Scientist: The target is a DUF721 domain-containing protein from Bacteroidota.

Target sequence: MYKKKNPHPASIRKSEATPLGQVINEMFDAYHLNRKVDQTQVVNLWPKIMGKAIASRTKGVFMKDSKLFVTVESSALKQELHMSKERIIYLFREELGKEVVKEIVLL

Starting nanobody, numbered sequentially along the chain: QVQLQESGGGLVQPGGSLRLSCAASGFNFRGFSMRWYRQAPGEEREFVAFISGLAININYADSVKGRFTISRDNGKNTLYLQMNSLKPEDTAVYFCVAQFTPTTASWGQGTQVTVSS

A model of the two together, with the target as the first chain:
């Protein structure tokens, strides 16, 4: 709801009963929730985009800011993923319709 | 070798419907976004619809929104375009396009759609 019909800018003047501080906090909460949703979508998409073979050899995946951190079982897989970073970022952009992942960090 | 083969075009009256198919082979179909473009006689190619590899992201040109539906069956390596409420302005050759990188794509041969009384 909030990304398409956001609260919510008239908020500053829209209600004498709605303090400015409440409006600002609601905007920050929506921003943080949307960012968390985007990051969760990336983590959930990893196995779907990369396939079962790579997903089964992935020890961990998490987002911090715009960086996707991936821990893999072997140096060979790490090198293969390193060579494919730009393509992987492109695939996430195509599925999400926006650039959520800007960098991939292989651990 | 990449192959894209469109089918389902034909002659239809205004208000009618057609379903286009594009059979894809020679690449990992599921891994790539697909597009439909069209070209009317004497015109430049025009974007029609987009669908991402996992079909999570779907977009349409304004001129076809609400009338056309893009879909894909990744199990059959097939892209579809359902065209409803067809208008004479929809008359064109329709192309299936596989986008491999921002600058590299393969195009099908096209299928003719003619909307006329």
């Amino acid at each position: 709801m909030y990304k398409k019909k956001n609260p919510h800018p008239a908020s500053i003047r829209k209600s004498e009963a709605t303090p400015l501080g409440q409006v600002i906090n609601e905007m920050f909460d929506a921003y943080h929730l949307n960012r968390k949703v985007d990051q969760t979508q990336v983590v959930n998409l990893w196995p779907k985009i990369m396939g079962k073979a790579i997903a089964s050899r992935t020890k961990g995946v998490f987002m911090k800011d715009s960086k996707l951190f991936v821990t893999v079982e072997s140096s060979a897989l790490k090198q293969e993923l390193h060579m494919s970073k730009e393509r992987i970022i492109y695939l996430f952009r195509e599925e999400l319709g926006k650039e959520v992942v800007k960098e991939i960090v292989l651990l | 070798q990449v192959q894209l083969q469109e089918s389902g075009g034909g002659l239809v009256q205004p208000g009618g419907s057609l379903r286009l198919s594009c059979a894809a082979s020679g690449f990992n179909f599921r891994g790539f976004s697909m597009r439909w473009y069209r070209q009317a006689p004497g015109e430049e190619r025009e974007f029609v619809a987009f669908i991402s590899g996992l079909a999570i992201n779907i977009n349409y040109a304004d001129s076809v929104k609400g009338r056309f539906t893009i879909s894909r069956d990744n199990g059959k390596n097939t892209l579809y375009l359902q065209m409803n409420s067809l208008k004479p302005e929809d008359t064109a050759v329709y192309f299936c396009v596989a986008q491999f990188t921002p600058t590299t794509a393969s195009w099908g041969q096209g299928t003719q759609v003619t909307v006329s009384s």

All structures and effects are computed predictions, not experimental measurements.

What happens with Phe50Leu and Leu54Tyr in the nanobody's CDR2?

Colleague: The pair is predicted to be deleterious. Originally, Phe50 rests against target Glu94, while Leu54 contacts target Lys48 and Glu95 and hydrogen-bonds to Glu95 through its backbone. The variant cannot be placed reliably, so the cause is unclear, and the starting design remains the current lead.

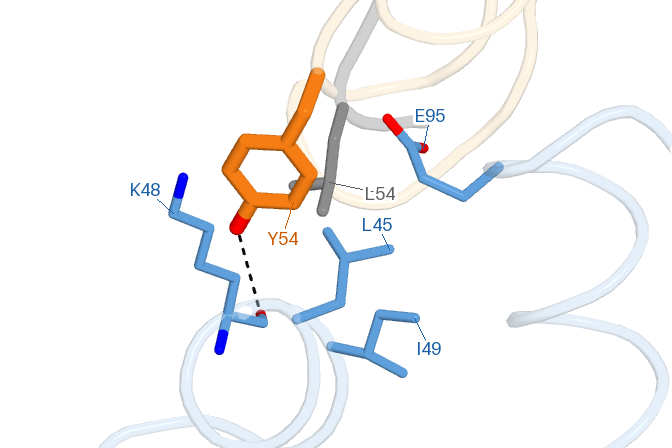
Leu54Tyr near target Lys48 and Glu95, with the old side chain gray, the new one orange and target residues blue. Throughout, dashed lines are the polar contacts of just the one model drawn; the text goes by what most predictions agree on, which may be fewer bonds.

Scientist: What about Ile56Leu in CDR2 with Phe100Tyr in CDR3?

Colleague: This step is predicted to be beneficial. Ile56 only grazes target Leu45, whereas Leu56 settles against it, perhaps because its different branching fits better. Tyr100 and the binder's Gly31 both gain backbone hydrogen bonds to target Arg87. Either substitution could be responsible, and both are carried forward.

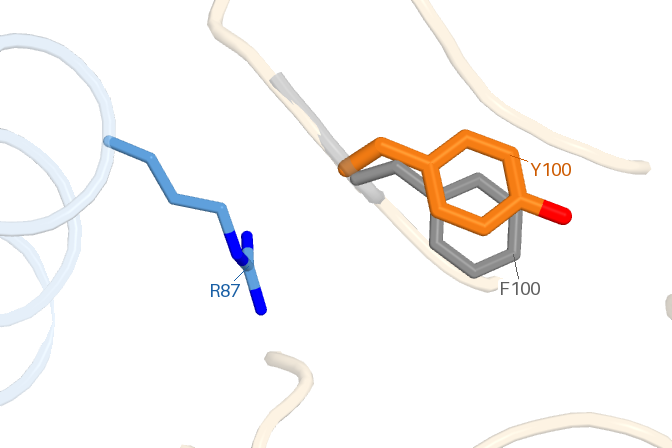
Phe100Tyr beside target Arg87, with the old binder laid onto the new pose.

Scientist: And Leu54Phe with Gln99Arg in CDR3?

Colleague: Together they are predicted to be deleterious. Phe54 keeps leucine's contacts and adds target Ile49, while Arg99, like glutamine, only brushes target Tyr90. However, the binder shifts and its Gly31 loses the bond to target Arg87, which may outweigh the added packing. Neither is kept.

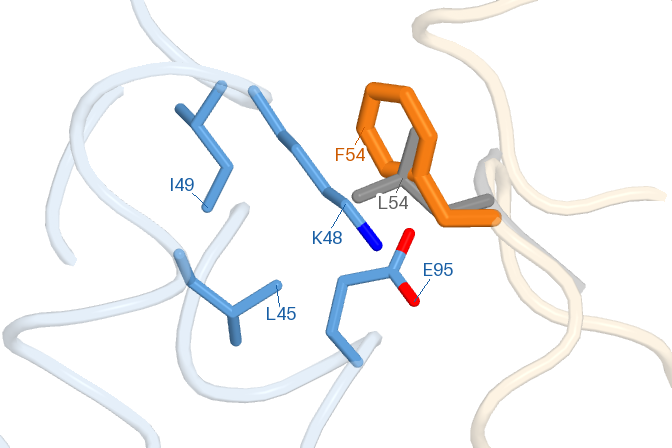
Leu54Phe among target Leu45, Lys48, Ile49 and Glu95.

Scientist: How do Gly53Tyr in CDR2 and Thr103Glu in CDR3 fare?

Colleague: They are predicted to be deleterious and are dropped. Tyr53 retains the backbone bond to target Glu95 and adds packing there and on Ile49. But the binder moves, pulling its Leu56 off target Leu45, possibly to accommodate the ring. Position 103 makes no lasting contact before or after.

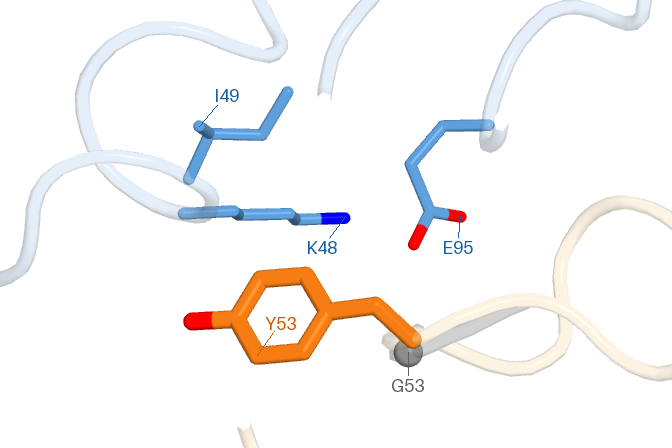
Gly53Tyr near target Lys48, Ile49 and Glu95.

Scientist: What of Leu54Met with Pro102Phe in CDR3?

Colleague: That is predicted to be strongly deleterious, so the current lead stands. Leu54 normally lies against target Lys48 and Glu95, and Pro102 against target Tyr90. Removing proline might loosen the loop, but the variant has no trustworthy placement to confirm it.

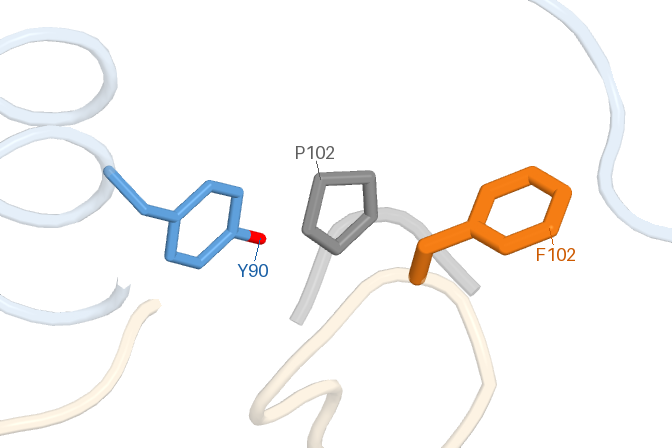
Pro102Phe beside target Tyr90, with the variant laid onto the earlier pose.

Scientist: Suppose Leu54Phe comes with Thr101Met in CDR3?

Colleague: This combination is predicted to be beneficial and becomes the current lead. Phe54 again reaches target Ile49, a hydrophobic partner for its ring. Where Thr101 hardly meets target Tyr90, the longer, flexible Met101 lies along target Glu86, Arg87 and Tyr90. Since Leu54Phe also appears in a rejected step, its partner substitution seems to matter.

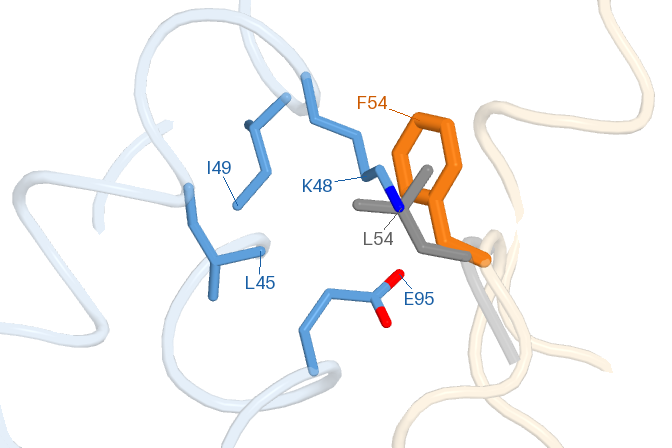
Leu54Phe with target Leu45, Lys48, Ile49 and Glu95.

Scientist: What do Gln99Asp and Tyr100Phe do?

Colleague: They are predicted to be strongly deleterious and are discarded. Asp99 puts a negative charge near target Glu94. Tyr100 by now holds target Arg87 through packing and both side-chain and backbone hydrogen bonds, none of which Phe100 keeps. The salt bridge from binder Arg35 to target Glu94 also goes, as does packing on target Glu86 by Met101 and Tyr90 by Pro102. Repulsion and the missing hydroxyl may both contribute.

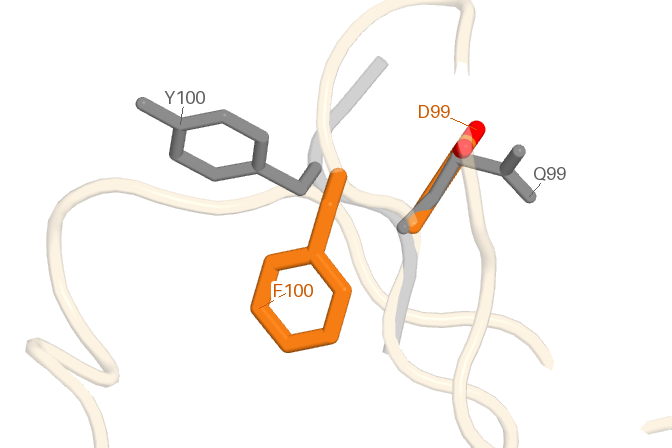
Tyr100Phe and Gln99Asp, with the old binder laid onto the new pose.

Scientist: How about Phe54Val, Leu56Arg and Tyr100His?

Colleague: The trio is predicted to be strongly deleterious and is set aside. The smaller Val54 misses target Ile49, and His100 keeps only the backbone bond to target Arg87. In a shifted pose, Arg56 reaches target Gln41 and Leu96, apparently without compensating.

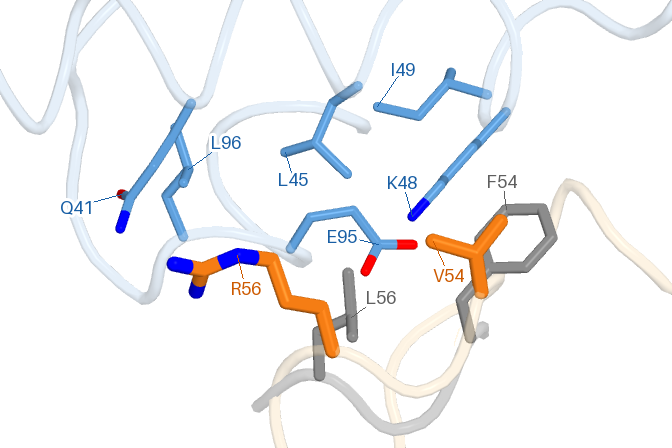
Phe54Val and Leu56Arg near target Gln41, Ile49, Glu95 and Leu96.

Scientist: And Phe54Asp with Gln99Val?

Colleague: This step is predicted to be strongly deleterious, leaving the current lead in place. No dependable pose emerges. Gln99 has little contact to lose, but Asp54 would replace a ring with an acid beside the target's hydrophobic Ile49 and acidic Glu95, a plausible mismatch.

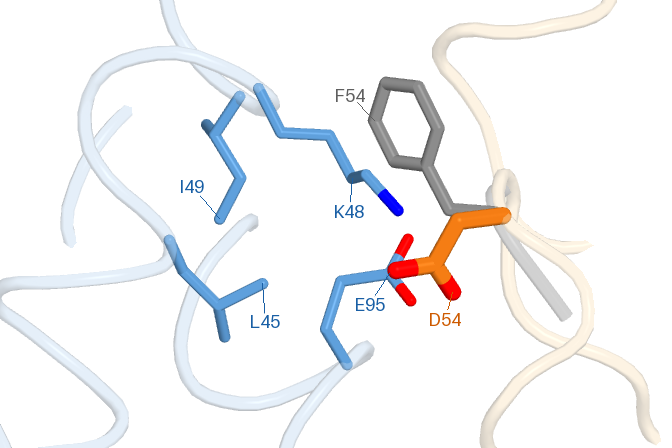
Phe54Asp near target Ile49 and Glu95, with the variant laid onto the earlier pose.

Scientist: What follows from Arg35Lys in CDR1, Ser52Lys in CDR2 and Tyr100Gln?

Colleague: They are predicted to be strongly deleterious, and none stays. The variant's placement is uncertain, but it alters the residues making the salt bridge to target Glu94 and hydrogen bonds to target Glu95 and Arg87. Lysine's positive charge may be no replacement for their geometry.

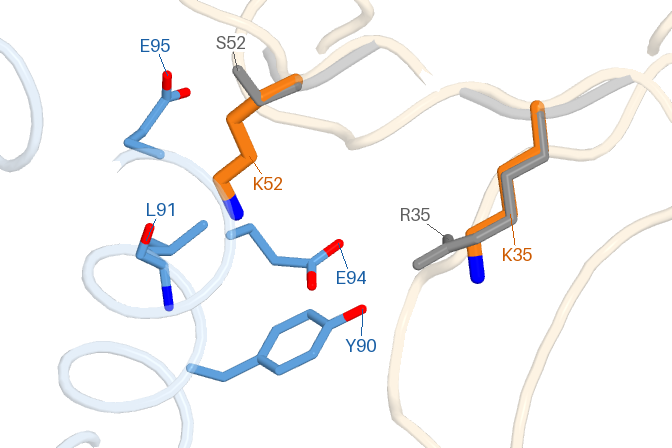
Ser52Lys and Arg35Lys near target Glu94 and Glu95, with the variant laid onto the earlier pose.

Scientist: What about Arg35Tyr, Asn57Thr in CDR2 and Met101Asn?

Colleague: That set is predicted to be strongly deleterious and is dropped. The binder repositions, with Tyr35 meeting target Pro9 and Arg13 instead of Glu94. Thr57 bonds to the target backbone at Glu95 and Gly97 rather than Glu94, and Asn101 keeps only target Tyr90. These new contacts seem a poor exchange.

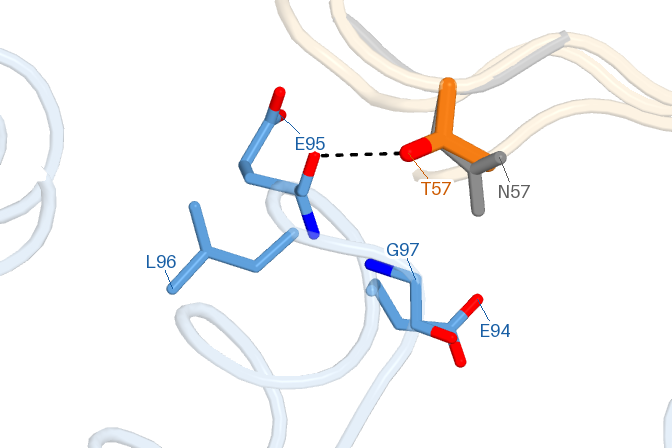
Asn57Thr near target Glu94, Glu95 and Gly97, with the old binder laid onto the new pose.

Scientist: And Phe50Trp with Pro102Leu?

Colleague: The pair is predicted to be strongly deleterious, so the original residues remain. Phe50 sits on target Glu94 and Pro102 on target Tyr90. Larger side chains might crowd those spots, though the modelled complex is too uncertain to tell.

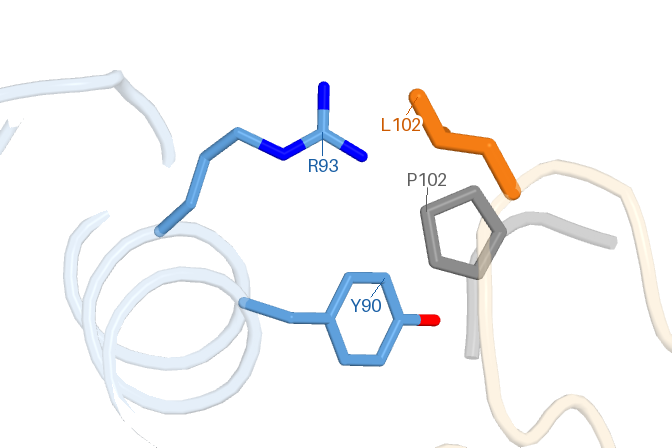
Pro102Leu near target Tyr90 and Arg93.

Scientist: How does Phe50Gly with Met101Ile turn out?

Colleague: It is predicted to be strongly deleterious and is not kept. Glycine has no side chain to cover target Glu94, and the branched Ile101 touches target Arg87 but loses Glu86 and Tyr90. Binder Ser52 gains contact with target Glu94, apparently too little to compensate.

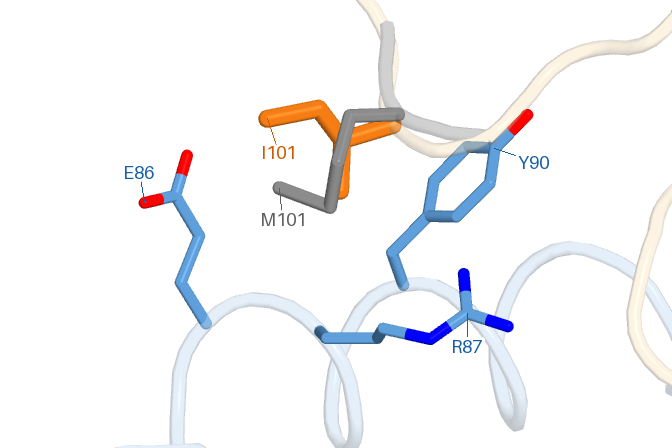
Met101Ile beside target Glu86, Arg87 and Tyr90.

Scientist: What about Ser33Thr in CDR1 with Asn57Trp?

Colleague: These are predicted to be strongly deleterious and are rejected. In the current lead, Ser33 hydrogen-bonds to target Glu94, and Asn57 to that residue's backbone. Extra bulk could disrupt both bonds, but the variant's contacts are unresolved.

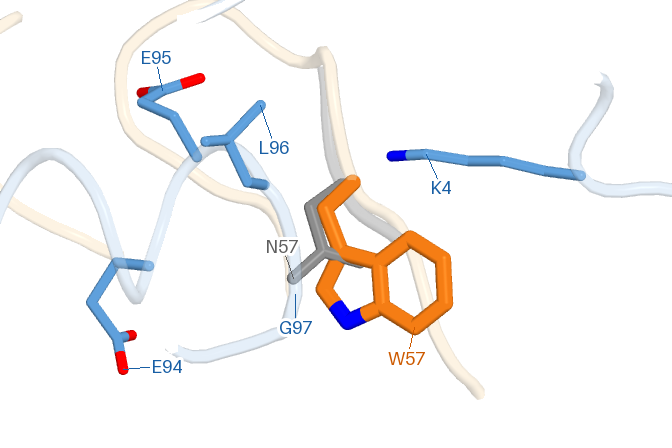
Asn57Trp near target Glu94, Glu95, Leu96 and Gly97.

Scientist: And Ser33Tyr with Leu56Pro?

Colleague: This step is predicted to be strongly deleterious, and the current lead holds. Without a credible pose, the reasons are guesses. Tyrosine may not fit where serine meets target Glu94, and proline may distort the loop where leucine meets target Leu45 and Glu95.

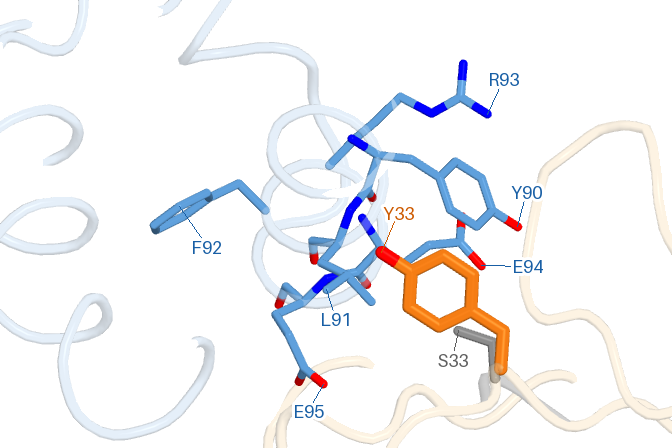
Ser33Tyr near target Leu91 and Glu94, with the variant laid onto the earlier pose.

Scientist: What do Gly31Asn in CDR1, Phe50Arg and Ser52Asp give?

Colleague: They are predicted to be strongly deleterious and are abandoned. The original residues contact target Arg87, Glu94 and Glu95, respectively. Asp52 could repel the target's glutamates, but no reliable arrangement supports blaming any one substitution.

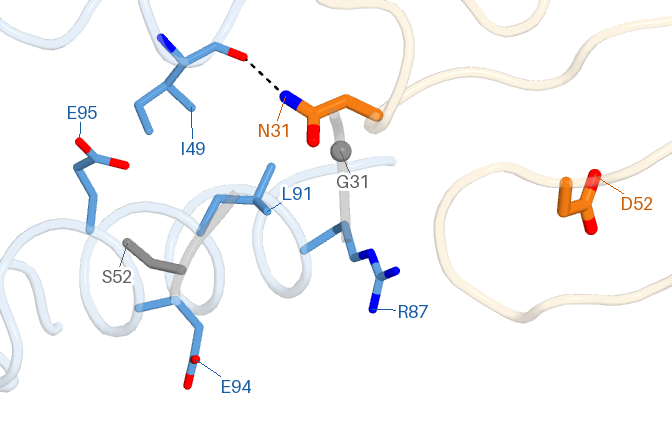
Gly31Asn and Ser52Asp near target Arg87, Glu94 and Glu95.

Scientist: How about Leu56Lys with Asn57Leu?

Colleague: The combination is predicted to be strongly deleterious, so neither is retained. Lys56 keeps target Glu95 but leaves Leu45. Leu57 lacks the amide that bonds to the backbone of target Glu94, and binder Phe50 also leaves Glu94. This suggests that 56 should be hydrophobic and 57 polar.

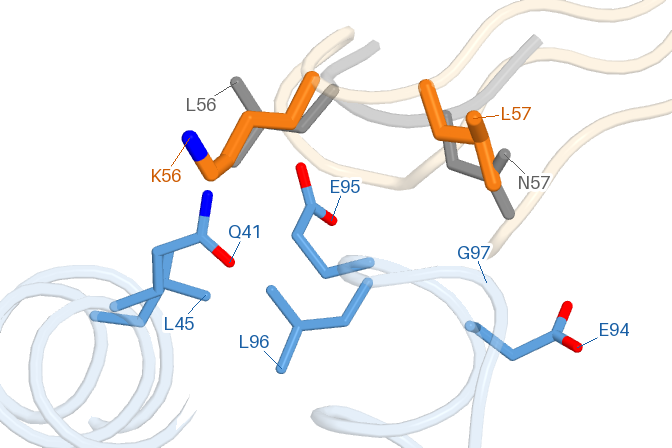
Asn57Leu and Leu56Lys near target Leu45, Glu94 and Glu95.

Scientist: And Gly53Val and Ala55Lys in CDR2, with Gln99Arg?

Colleague: This step is predicted to be beneficial, and all three are kept. Val53 preserves the backbone bond to target Glu95 and adds hydrophobic contact with target Leu91. Arg99 now lies against target Tyr90, which Met101 gives up. Lys55, like alanine, only skims target Glu95, though its charge might help. The credit cannot be divided, and the earlier rejected step containing Gln99Arg suggests that context matters.

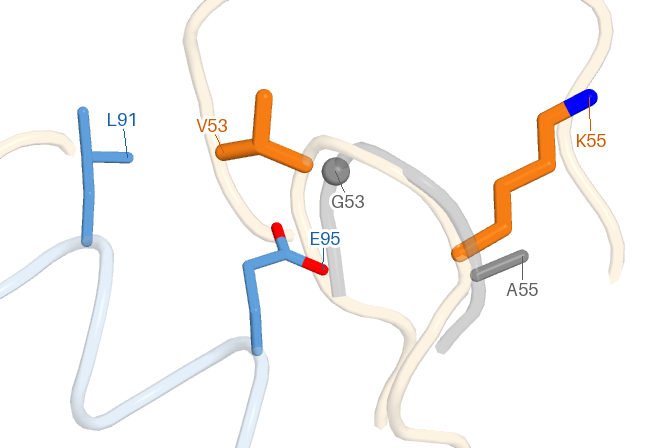
Gly53Val and Ala55Lys near target Leu91 and Glu95.

Scientist: Which design is best overall?

Colleague: That last one, carrying Gly53Val, Leu54Phe, Ala55Lys, Ile56Leu, Gln99Arg, Phe100Tyr and Thr101Met. Together they are predicted to be strongly beneficial relative to the start, with a confidently modelled interface.

Final sequence: QVQLQESGGGLVQPGGSLRLSCAASGFNFRGFSMRWYRQAPGEEREFVAFISVFKLNINYADSVKGRFTISRDNGKNTLYLQMNSLKPEDTAVYFCVARYMPTTASWGQGTQVTVSS

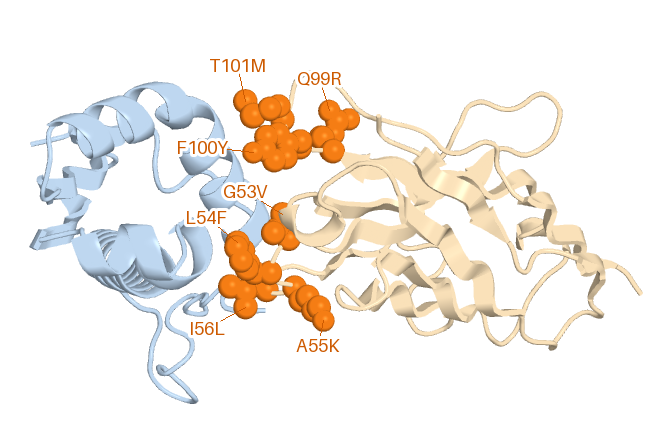
The final complex, with the target pale blue, the binder pale orange and side chains that differ from the start as orange spheres.

Scientist: So what does this target want from a binder?

Colleague: The predictions favor a polar network around the target's helical Glu94 and Glu95: small hydroxyls at binder 33 and 52, arginine at 35 and an amide at 57, with Phe50 packed alongside. They also favor hydrophobic CDR2 residues, with a compact Val53 on target Leu91, an aromatic Phe54 on target Lys48 and Ile49, and Leu56 on target Leu45. In CDR3, they favor Tyr100 bonding to target Arg87, a flexible Met101 across target Glu86 and Arg87, and Arg99 and Pro102 against target Tyr90.

They argue against acids at binder 52, 54 or 99, a large ring at 53, and replacing Ser33, Arg35, Phe50, Asn57 or Pro102. Because every step combines substitutions, these single-position preferences remain inferences.